A minibinder for a universal stress protein from Cytophagales

The binder covered a mostly helical surface of this Cytophagales universal stress protein, where valine, leucine and alanine side chains lay among charged and polar ones.

Target sequence: MIKHVLIPTDFTVKSLQVVRYALEDAGTARLNILLFHMVDIPHSITDLLFFSKEQLRKKLINQDFKDACAVLRNKYASSVADLQCEIFYGCTAPVFENYVDARNIDLIMYNKSLALKRIDARSVEPYALIRHCRKPLLDISQTATRHEGQVDLFSILSGT

Starting binder, 64 residues: MSLRELLRLIEKFLARRSRRVADRVRRAIEEAPEEPGNPEEVYDSIFDRFWDLLLEEEDEEERR

A model of the two together, with the target as the first chain:
């Protein structure tokens, strides 16, 4: 069964630790992992005229991050169905809920202790919106030393 | 998972780095234990060393 996991990122290698956690604990599930970085769109007409999503992607998604993702796809080939990243344009709860629903997300996974870098002036920290989302949530900061924990990602996703 | 592909990805990364950093990474990877018999353990040792170096490089760049 393919399960869809949403994970926040600041496009650093450090933020990929959550991806490794998910893929190590996938069990027999295969994961479709979507990494997202939240950016508020410009509100002024002048800023909208000069706003380019493509230029922002090129600025924020660096080659080291892409190479790290490729290494993860190689290591976890049996567990990863897909590993993609995108910029989400929005900062309100209704917009975020619609984004999550449109991508058929089964679980939002994050590490609240991980300080996500503000890599752009419009970057929005996602944890408040994640915390209030109605999808199943897993904050691995509470299970960071998982070797003691027995949380099976497959069990969470199956709704035990 | 493919050790050949892992090594190809590492070399691609190193080609974008200074010679000093690239040589340091290659030495760390070559010093990984090479016990014959279990290719998965060889893979994991190389992956773990490379992943740690990625994190170290990222931290050093943030401090500079």
């Amino acid at each position: 069964m393919i399960k869809h996991v949403l994970i926040p990122t600041d496009f650093t290698v450090k933020s990929l630790q959550v991806v490794r956690y998910a893929l190590e604990d996938a069990g027999t599930a295969r994961l479709n992992i979507l990494l997202f970085h939240m950016v508020d769109i410009p509100h002024s007409i002048t800023d909208l005229l000069f706003f380019s999503k493509e230029q922002l992607r090129k600025k924020l998604i660096n080659q080291d991050f892409k190479d790290a993702c490729a290494v993860l796809r190689n290591k976890y080939a049996s567990s990863v169905a897909d590993l993609q990243c995108e910029i989400f344009y929005g900062c309100t709860a209704p917009v975020f809920e619609n984004y999550v629903d449109a991508r058929n997300i089964d679980l939002i996974m994050y590490n609240k202790s991980l300080a996500l870098k503000r890599i752009d002036a419009r970057s929005v920290e996602p944890y408040a919106l994640i915390r209030h989302c109605r999808k199943p949530l897993l904050d691995i900061s509470q299970t960071a030393t998982r070797h003691e924990g027995q949380v099976d990602l497959f069990s969470i996703l199956s709704g035990t | 998972m493919s050790l050949r592909e892992l090594l190809r990805l590492i070399e691609k990364f190193l080609a974008r780095r200074s010679r000093r950093v690239a040589d340091r990474v290659r030495r760390a990877i070559e010093e990984a234990p090479e016990e014959p018999g279990n290719p998965e353990e060889v893979y994991d040792s190389i992956f773990d060393r490379f992943w740690d170096l990625l994190l170290e490089e990222e931290d050093e760049e943030e401090r500079r």

The binder's first helix lay along the target from Q63 to N74. Its third helix set F47, W51 and L54 into a hydrophobic patch formed by target V13, L16, A68, V71 and L72, while its acidic residues paired with target K14, R20 and K75. Every structure here, and every gain, loss or tie, was a computational estimate rather than a measurement. Mutations always refer to the binder, and each variant was built on the working design, the best up to that point.

S2N with L54M raised predicted binding and became the working design. N2 kept the backbone hydrogen bond to target N74, which needs no particular side chain. The flexible M54 stayed against target A68 but left V13, while binder W51 gained target V71 and binder K12 met target D67. Neither mutation could be credited alone.

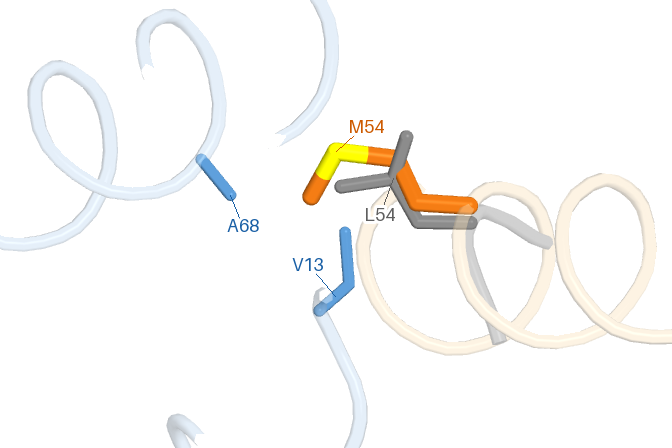
L54M beside target V13 and A68, with the old side chain gray, the new one orange and target residues blue. Each close-up shows one of several predicted models, with close polar atoms joined by dashes; the text follows the consensus of the predictions, so the two can differ.

R17K and A32V were examined next. Predicted binding was enhanced, and both were carried forward. Lysine preserved the loop's salt bridge to target D64, and position 32 stayed out of the interface. The newly gained contacts of binder K12 and W51 dropped away, so the contacts did not explain the improvement.

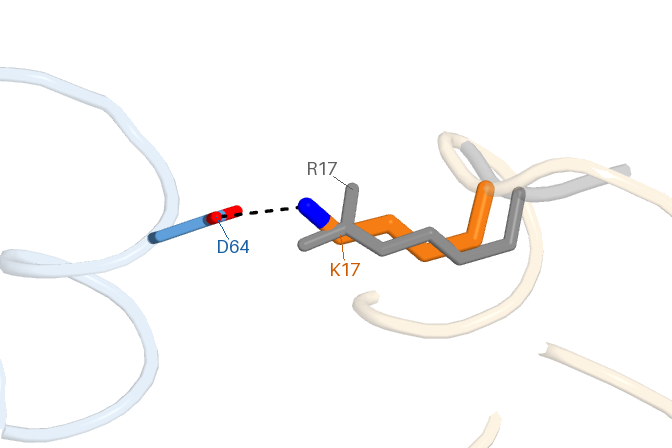
R17K beside target D64.

The computed affinity of the E5D, L9Y, L55F variant came out far behind the working design. The shorter D5 hardly reached target N74. Y9 still lay on target A70 and V71, and F55 added Q17 to the V13 and K14 that leucine had covered. However, binder F47 lost target L72 and F50 lost V71, so the new rings may have disturbed the central packing.

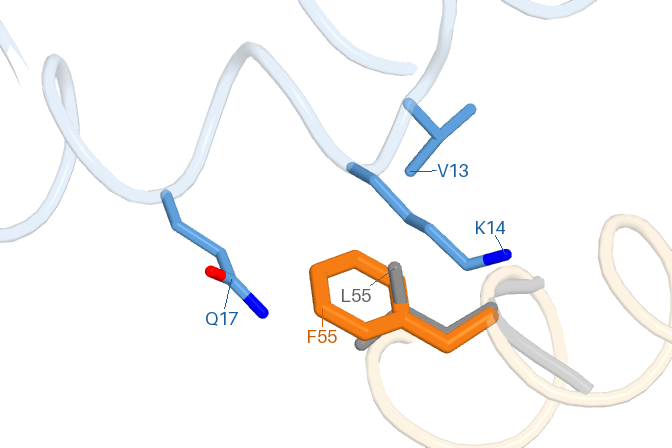
L55F with target V13, K14 and Q17.

The K12G, R24K, V42I variant performed far worse in the prediction. Positions 24 and 42 made no lasting contact, but glycine removed the salt bridge that K12 by then formed with target D67. The binder shifted, and its first helix lost target A70 and N74. I suspect K12G, since glycine also destabilizes helices.

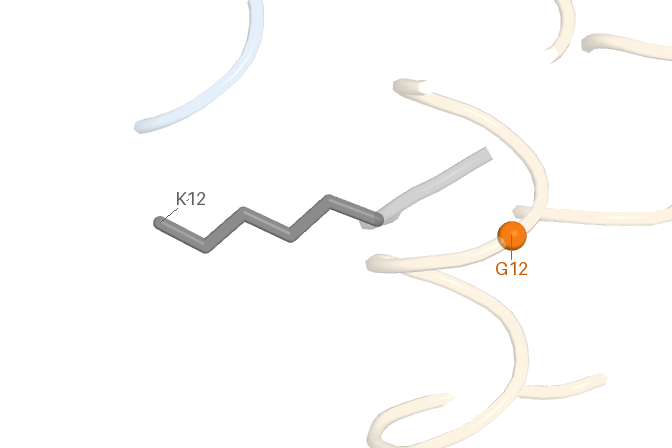
K12G, with the old binder laid onto the new pose and no target residue near enough to draw.

My reading of the prediction was that L6M, D44N and F50W together weakened binding. Position 6 still only grazed the target. Neutral N44 reduced the salt bridge with target K75 to a hydrogen bond. W50 reached target A68 as well as V71, but binder W51 and M54 both lost A68, as though the larger ring had displaced them.

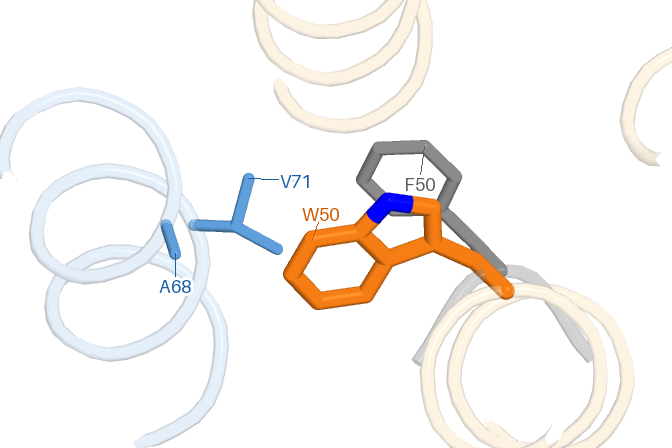
F50W with target A68 and V71.

Next to the working design, the R26N, D48E variant was predicted to bind about equally well, and it was not kept. Position 26 lay outside the interface, and glutamate maintained the salt bridge to target R20. Apparently either length of acid could reach that long, flexible arginine.

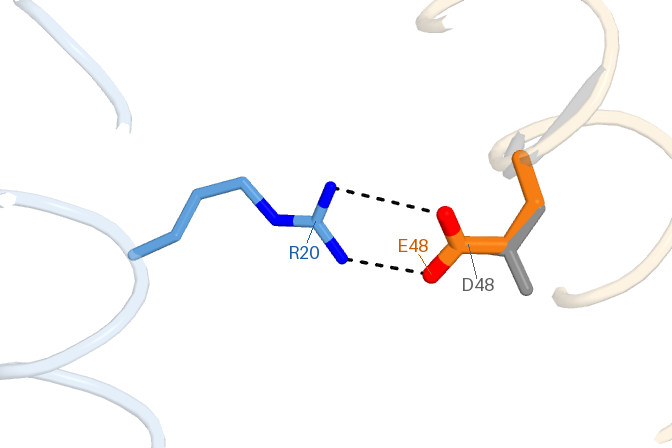
D48E beside target R20.

E11A with R19E kept predicted binding about steady, so the working design stayed. Neither position engaged the target before or after, which probably explains why their charges mattered so little.

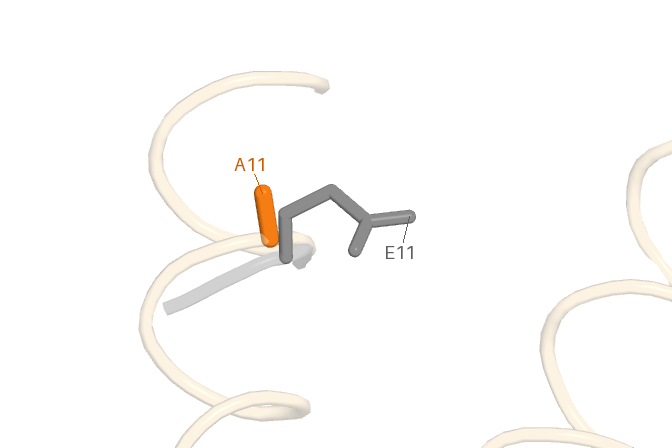
E11A, with no target residue near enough to draw.

L9N and K17S were then examined. Modelled binding was greatly diminished. Polar N9 gave up the leucine's hydrophobic contact with target A70 and V71, and S17 lost the salt bridge to target D64. The binder settled differently, with its own R20 taking over D64 and its F13 lying on target V71. Either loss could have unseated the first helix.

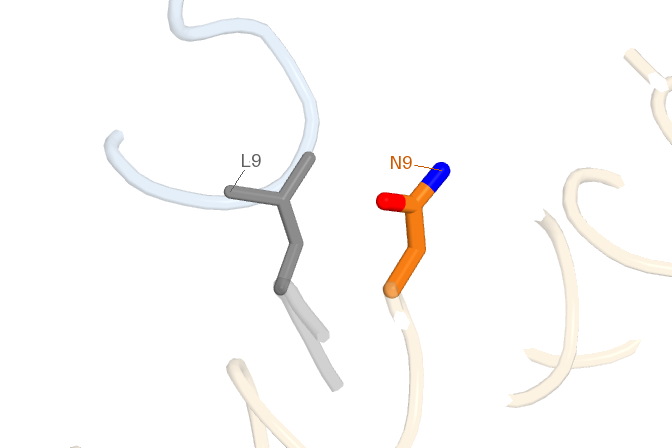
L9N, with the old binder laid onto the new pose and no target residue near enough to draw.

The predicted affinity of the E5V, V21F, G37S variant came out ahead, making it the working design. V5 rested against target N74 as glutamate had, so that contact needed no charge. Positions 21 and 37 stayed clear of the target, and binder F50 loosened from target V71. Valine may have suited the spot better, though effects on the binder's own fold were also possible.

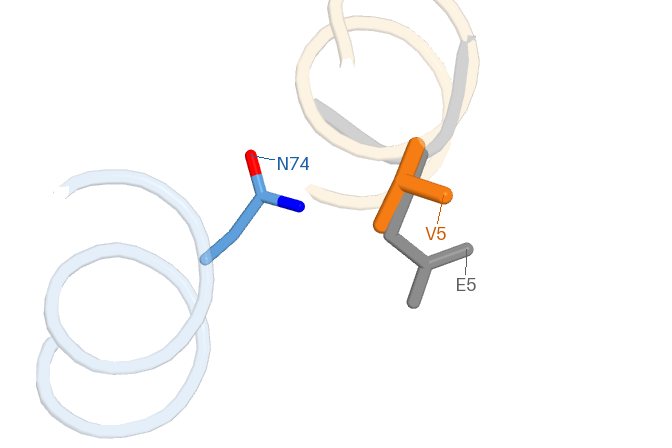
E5V beside target N74.

The L9V, L55V, E58D variant was computed to perform worse than the working design. All the side chains became shorter. V9 kept target A70 and V71 and added D67, but V55 only brushed target V13. D58 lost the hydrogen bonds that glutamate had made to the backbone of target V13 and K14. This end of the third helix seemed to need reach.

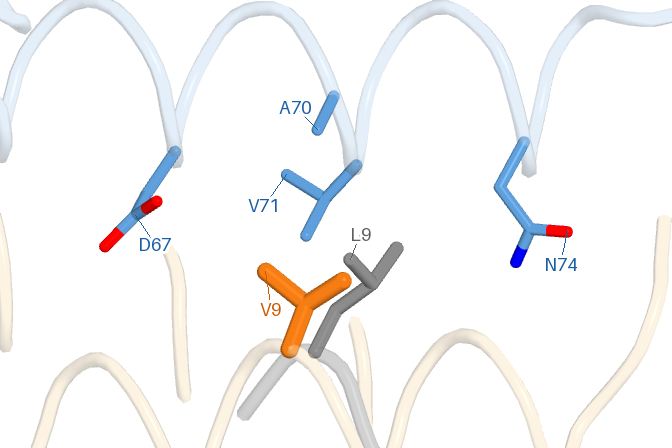
L9V with target D67, A70, V71 and N74.

N2R, D44L and F50Y together sharply weakened predicted binding. No reliable placement of the binder emerged, so the new contacts were unknown. N2 and F50 had been marginal to the interface, whereas D44 had paired with target K75. Leucine cannot make that salt bridge, making it a plausible culprit.

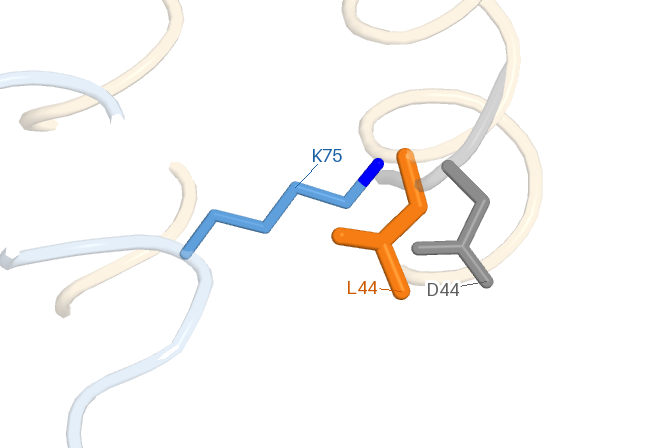
D44L beside target K75.

The F13K, E58D variant was predicted to bind far worse, and its position on the target was uncertain. Binder F13 had lain against target D64 and D67. Lysine might seem a natural partner for those acids, but the ring may have supplied packing that a charge could not replace. D58 had also fallen short of the target backbone before.

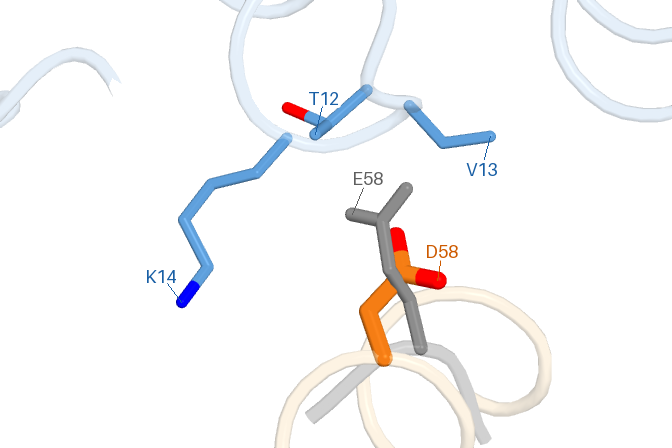
E58D with target T12, V13 and K14.

L6F, F47Y and L55W lowered predicted binding greatly, leaving no trustworthy model of the complex. L6 had been peripheral, but F47 had sat among target R20, V71, L72 and K75, where an added hydroxyl could be hard to accommodate. Tryptophan also brought much more bulk than L55 had presented to target V13 and K14.

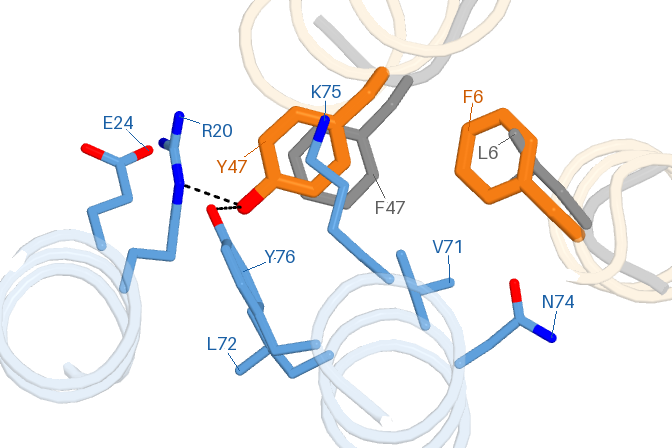
F47Y and L6F with target R20, E24, V71, L72, N74, K75 and Y76.

V5A and K17Y were examined together. Predicted binding was severely diminished. Alanine no longer reached target N74, and tyrosine abandoned target D64. Binder L9 and K12 lost their partners too, while binder R20 and F21 moved onto the target. The resemblance to the K17S variant suggested that a positive charge at 17 helped hold the first helix in register.

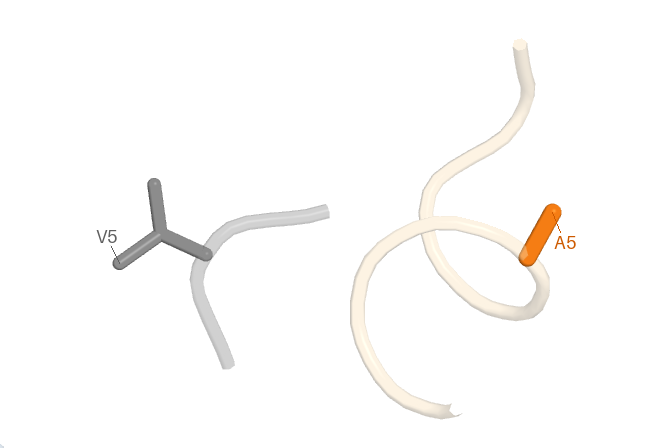
V5A, with the old binder laid onto the new pose and no target residue near enough to draw.

The modelled affinity of the L9M, D48W variant came out far behind. M9 kept target A70 but exchanged V71 for N74. W48 lay against target R20 without the aspartate's charge pairing. Binder K12 also lost its salt bridge to target D67, and W51 its hydrogen bond to target Q17. Since glutamate had been tolerated at 48, the missing charge probably contributed.

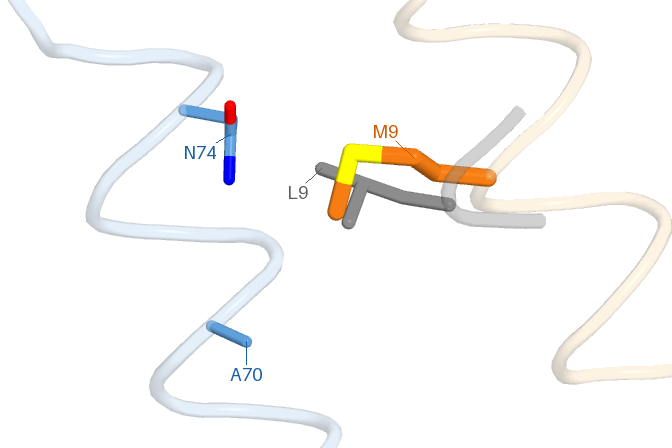
L9M beside target A70 and N74, with the old binder laid onto the new pose.

The N2S, E34R, S45Q variant performed on par with the working design in the prediction and was not adopted. Either residue at 2 only skimmed target N74, and positions 34 and 45 had no lasting contact. The harmless return to serine hinted that L54M had mattered more than S2N in the earlier gain.

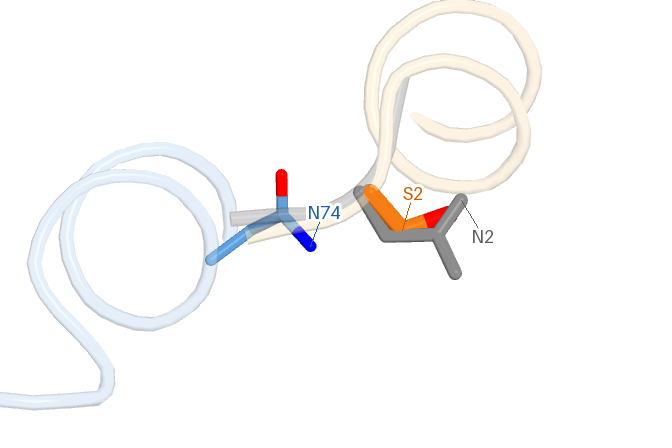
N2S beside target N74.

As I read the prediction, F13V with L55F weakened binding greatly. The binder had no dependable placement. Valine offered less surface than the ring that had covered target D64 and D67, and phenylalanine again replaced the leucine next to target V13 and K14. Both positions had been changed in other poor variants, so the blame could not be divided.

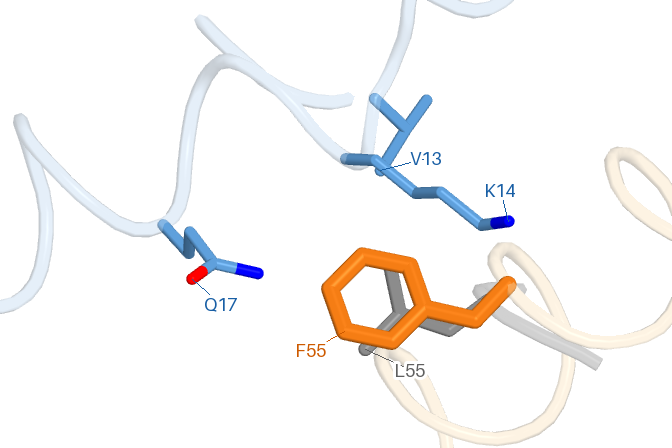
L55F with target V13, K14 and Q17.

Next to the working design, the D44Y, F47D, W51Q variant was expected to bind far worse, and it could not be placed with confidence. It removed the acid facing target K75 and both central rings, including W51, which had spanned target V13, L16, R20, A68, V71 and L72. Aspartate and glutamine were presumably too small and polar to cover that hydrophobic patch.

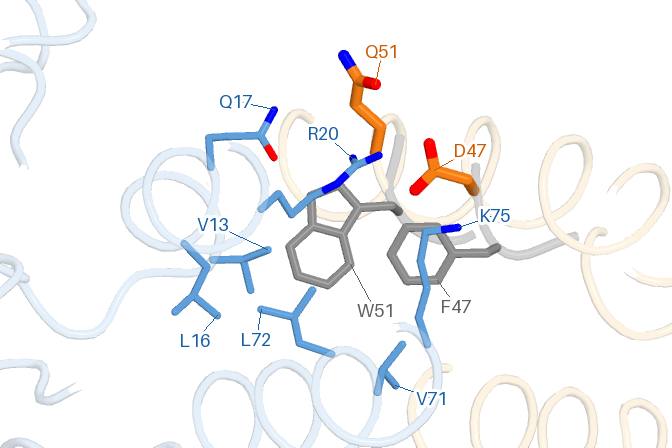
W51Q and F47D laid onto the earlier design's pose, with target V13, L16, Q17, R20, V71, L72 and K75.

The best design overall carried S2N, E5V, R17K, V21F, A32V, G37S and L54M. It had a confidently modelled interface and was predicted to bind far better than the start.

Final binder: MNLRVLLRLIEKFLARKSRRFADRVRRAIEEVPEEPSNPEEVYDSIFDRFWDLMLEEEDEEERR

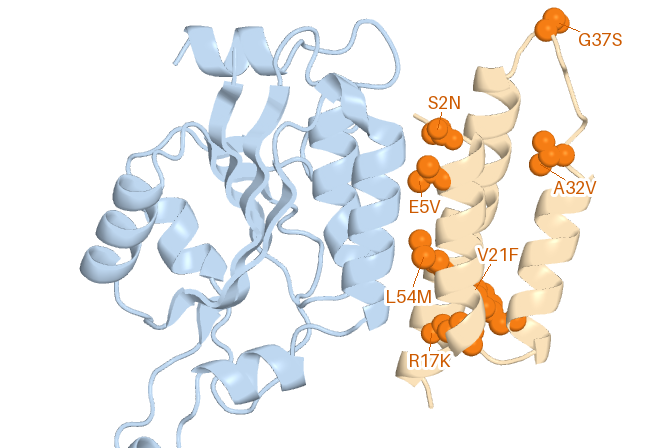
The whole final complex, with the target pale blue, the binder pale orange and side chains that differ from the start as orange spheres.

The predictions favored a hydrophobic center with matching charges around it, although the mutations came in groups and single preferences remain inferences. On the binder's third helix, that meant aromatic F47 and W51 over the target patch around V71 and L72, with medium-sized M54 and L55 by target V13. Acids at 44 and 48 met target K75 and R20, acids at 59 and 62 met target K14, and a full-length glutamate at 58 reached the target backbone. Binder Y43, never varied, hydrogen bonded to target N74 and the backbone of K75.

On the first helix and its following loop, the predictions favored valine at 5 against target N74, leucine at 9 against target A70 and V71, phenylalanine at 13, and basic residues at 12, 16 and 17 facing target D64 and D67. They argued against larger rings at 50, rings at 9 or 55, polar replacements in the hydrophobic center, shortening the side chains at 55 and 58, and giving up the surrounding salt bridges.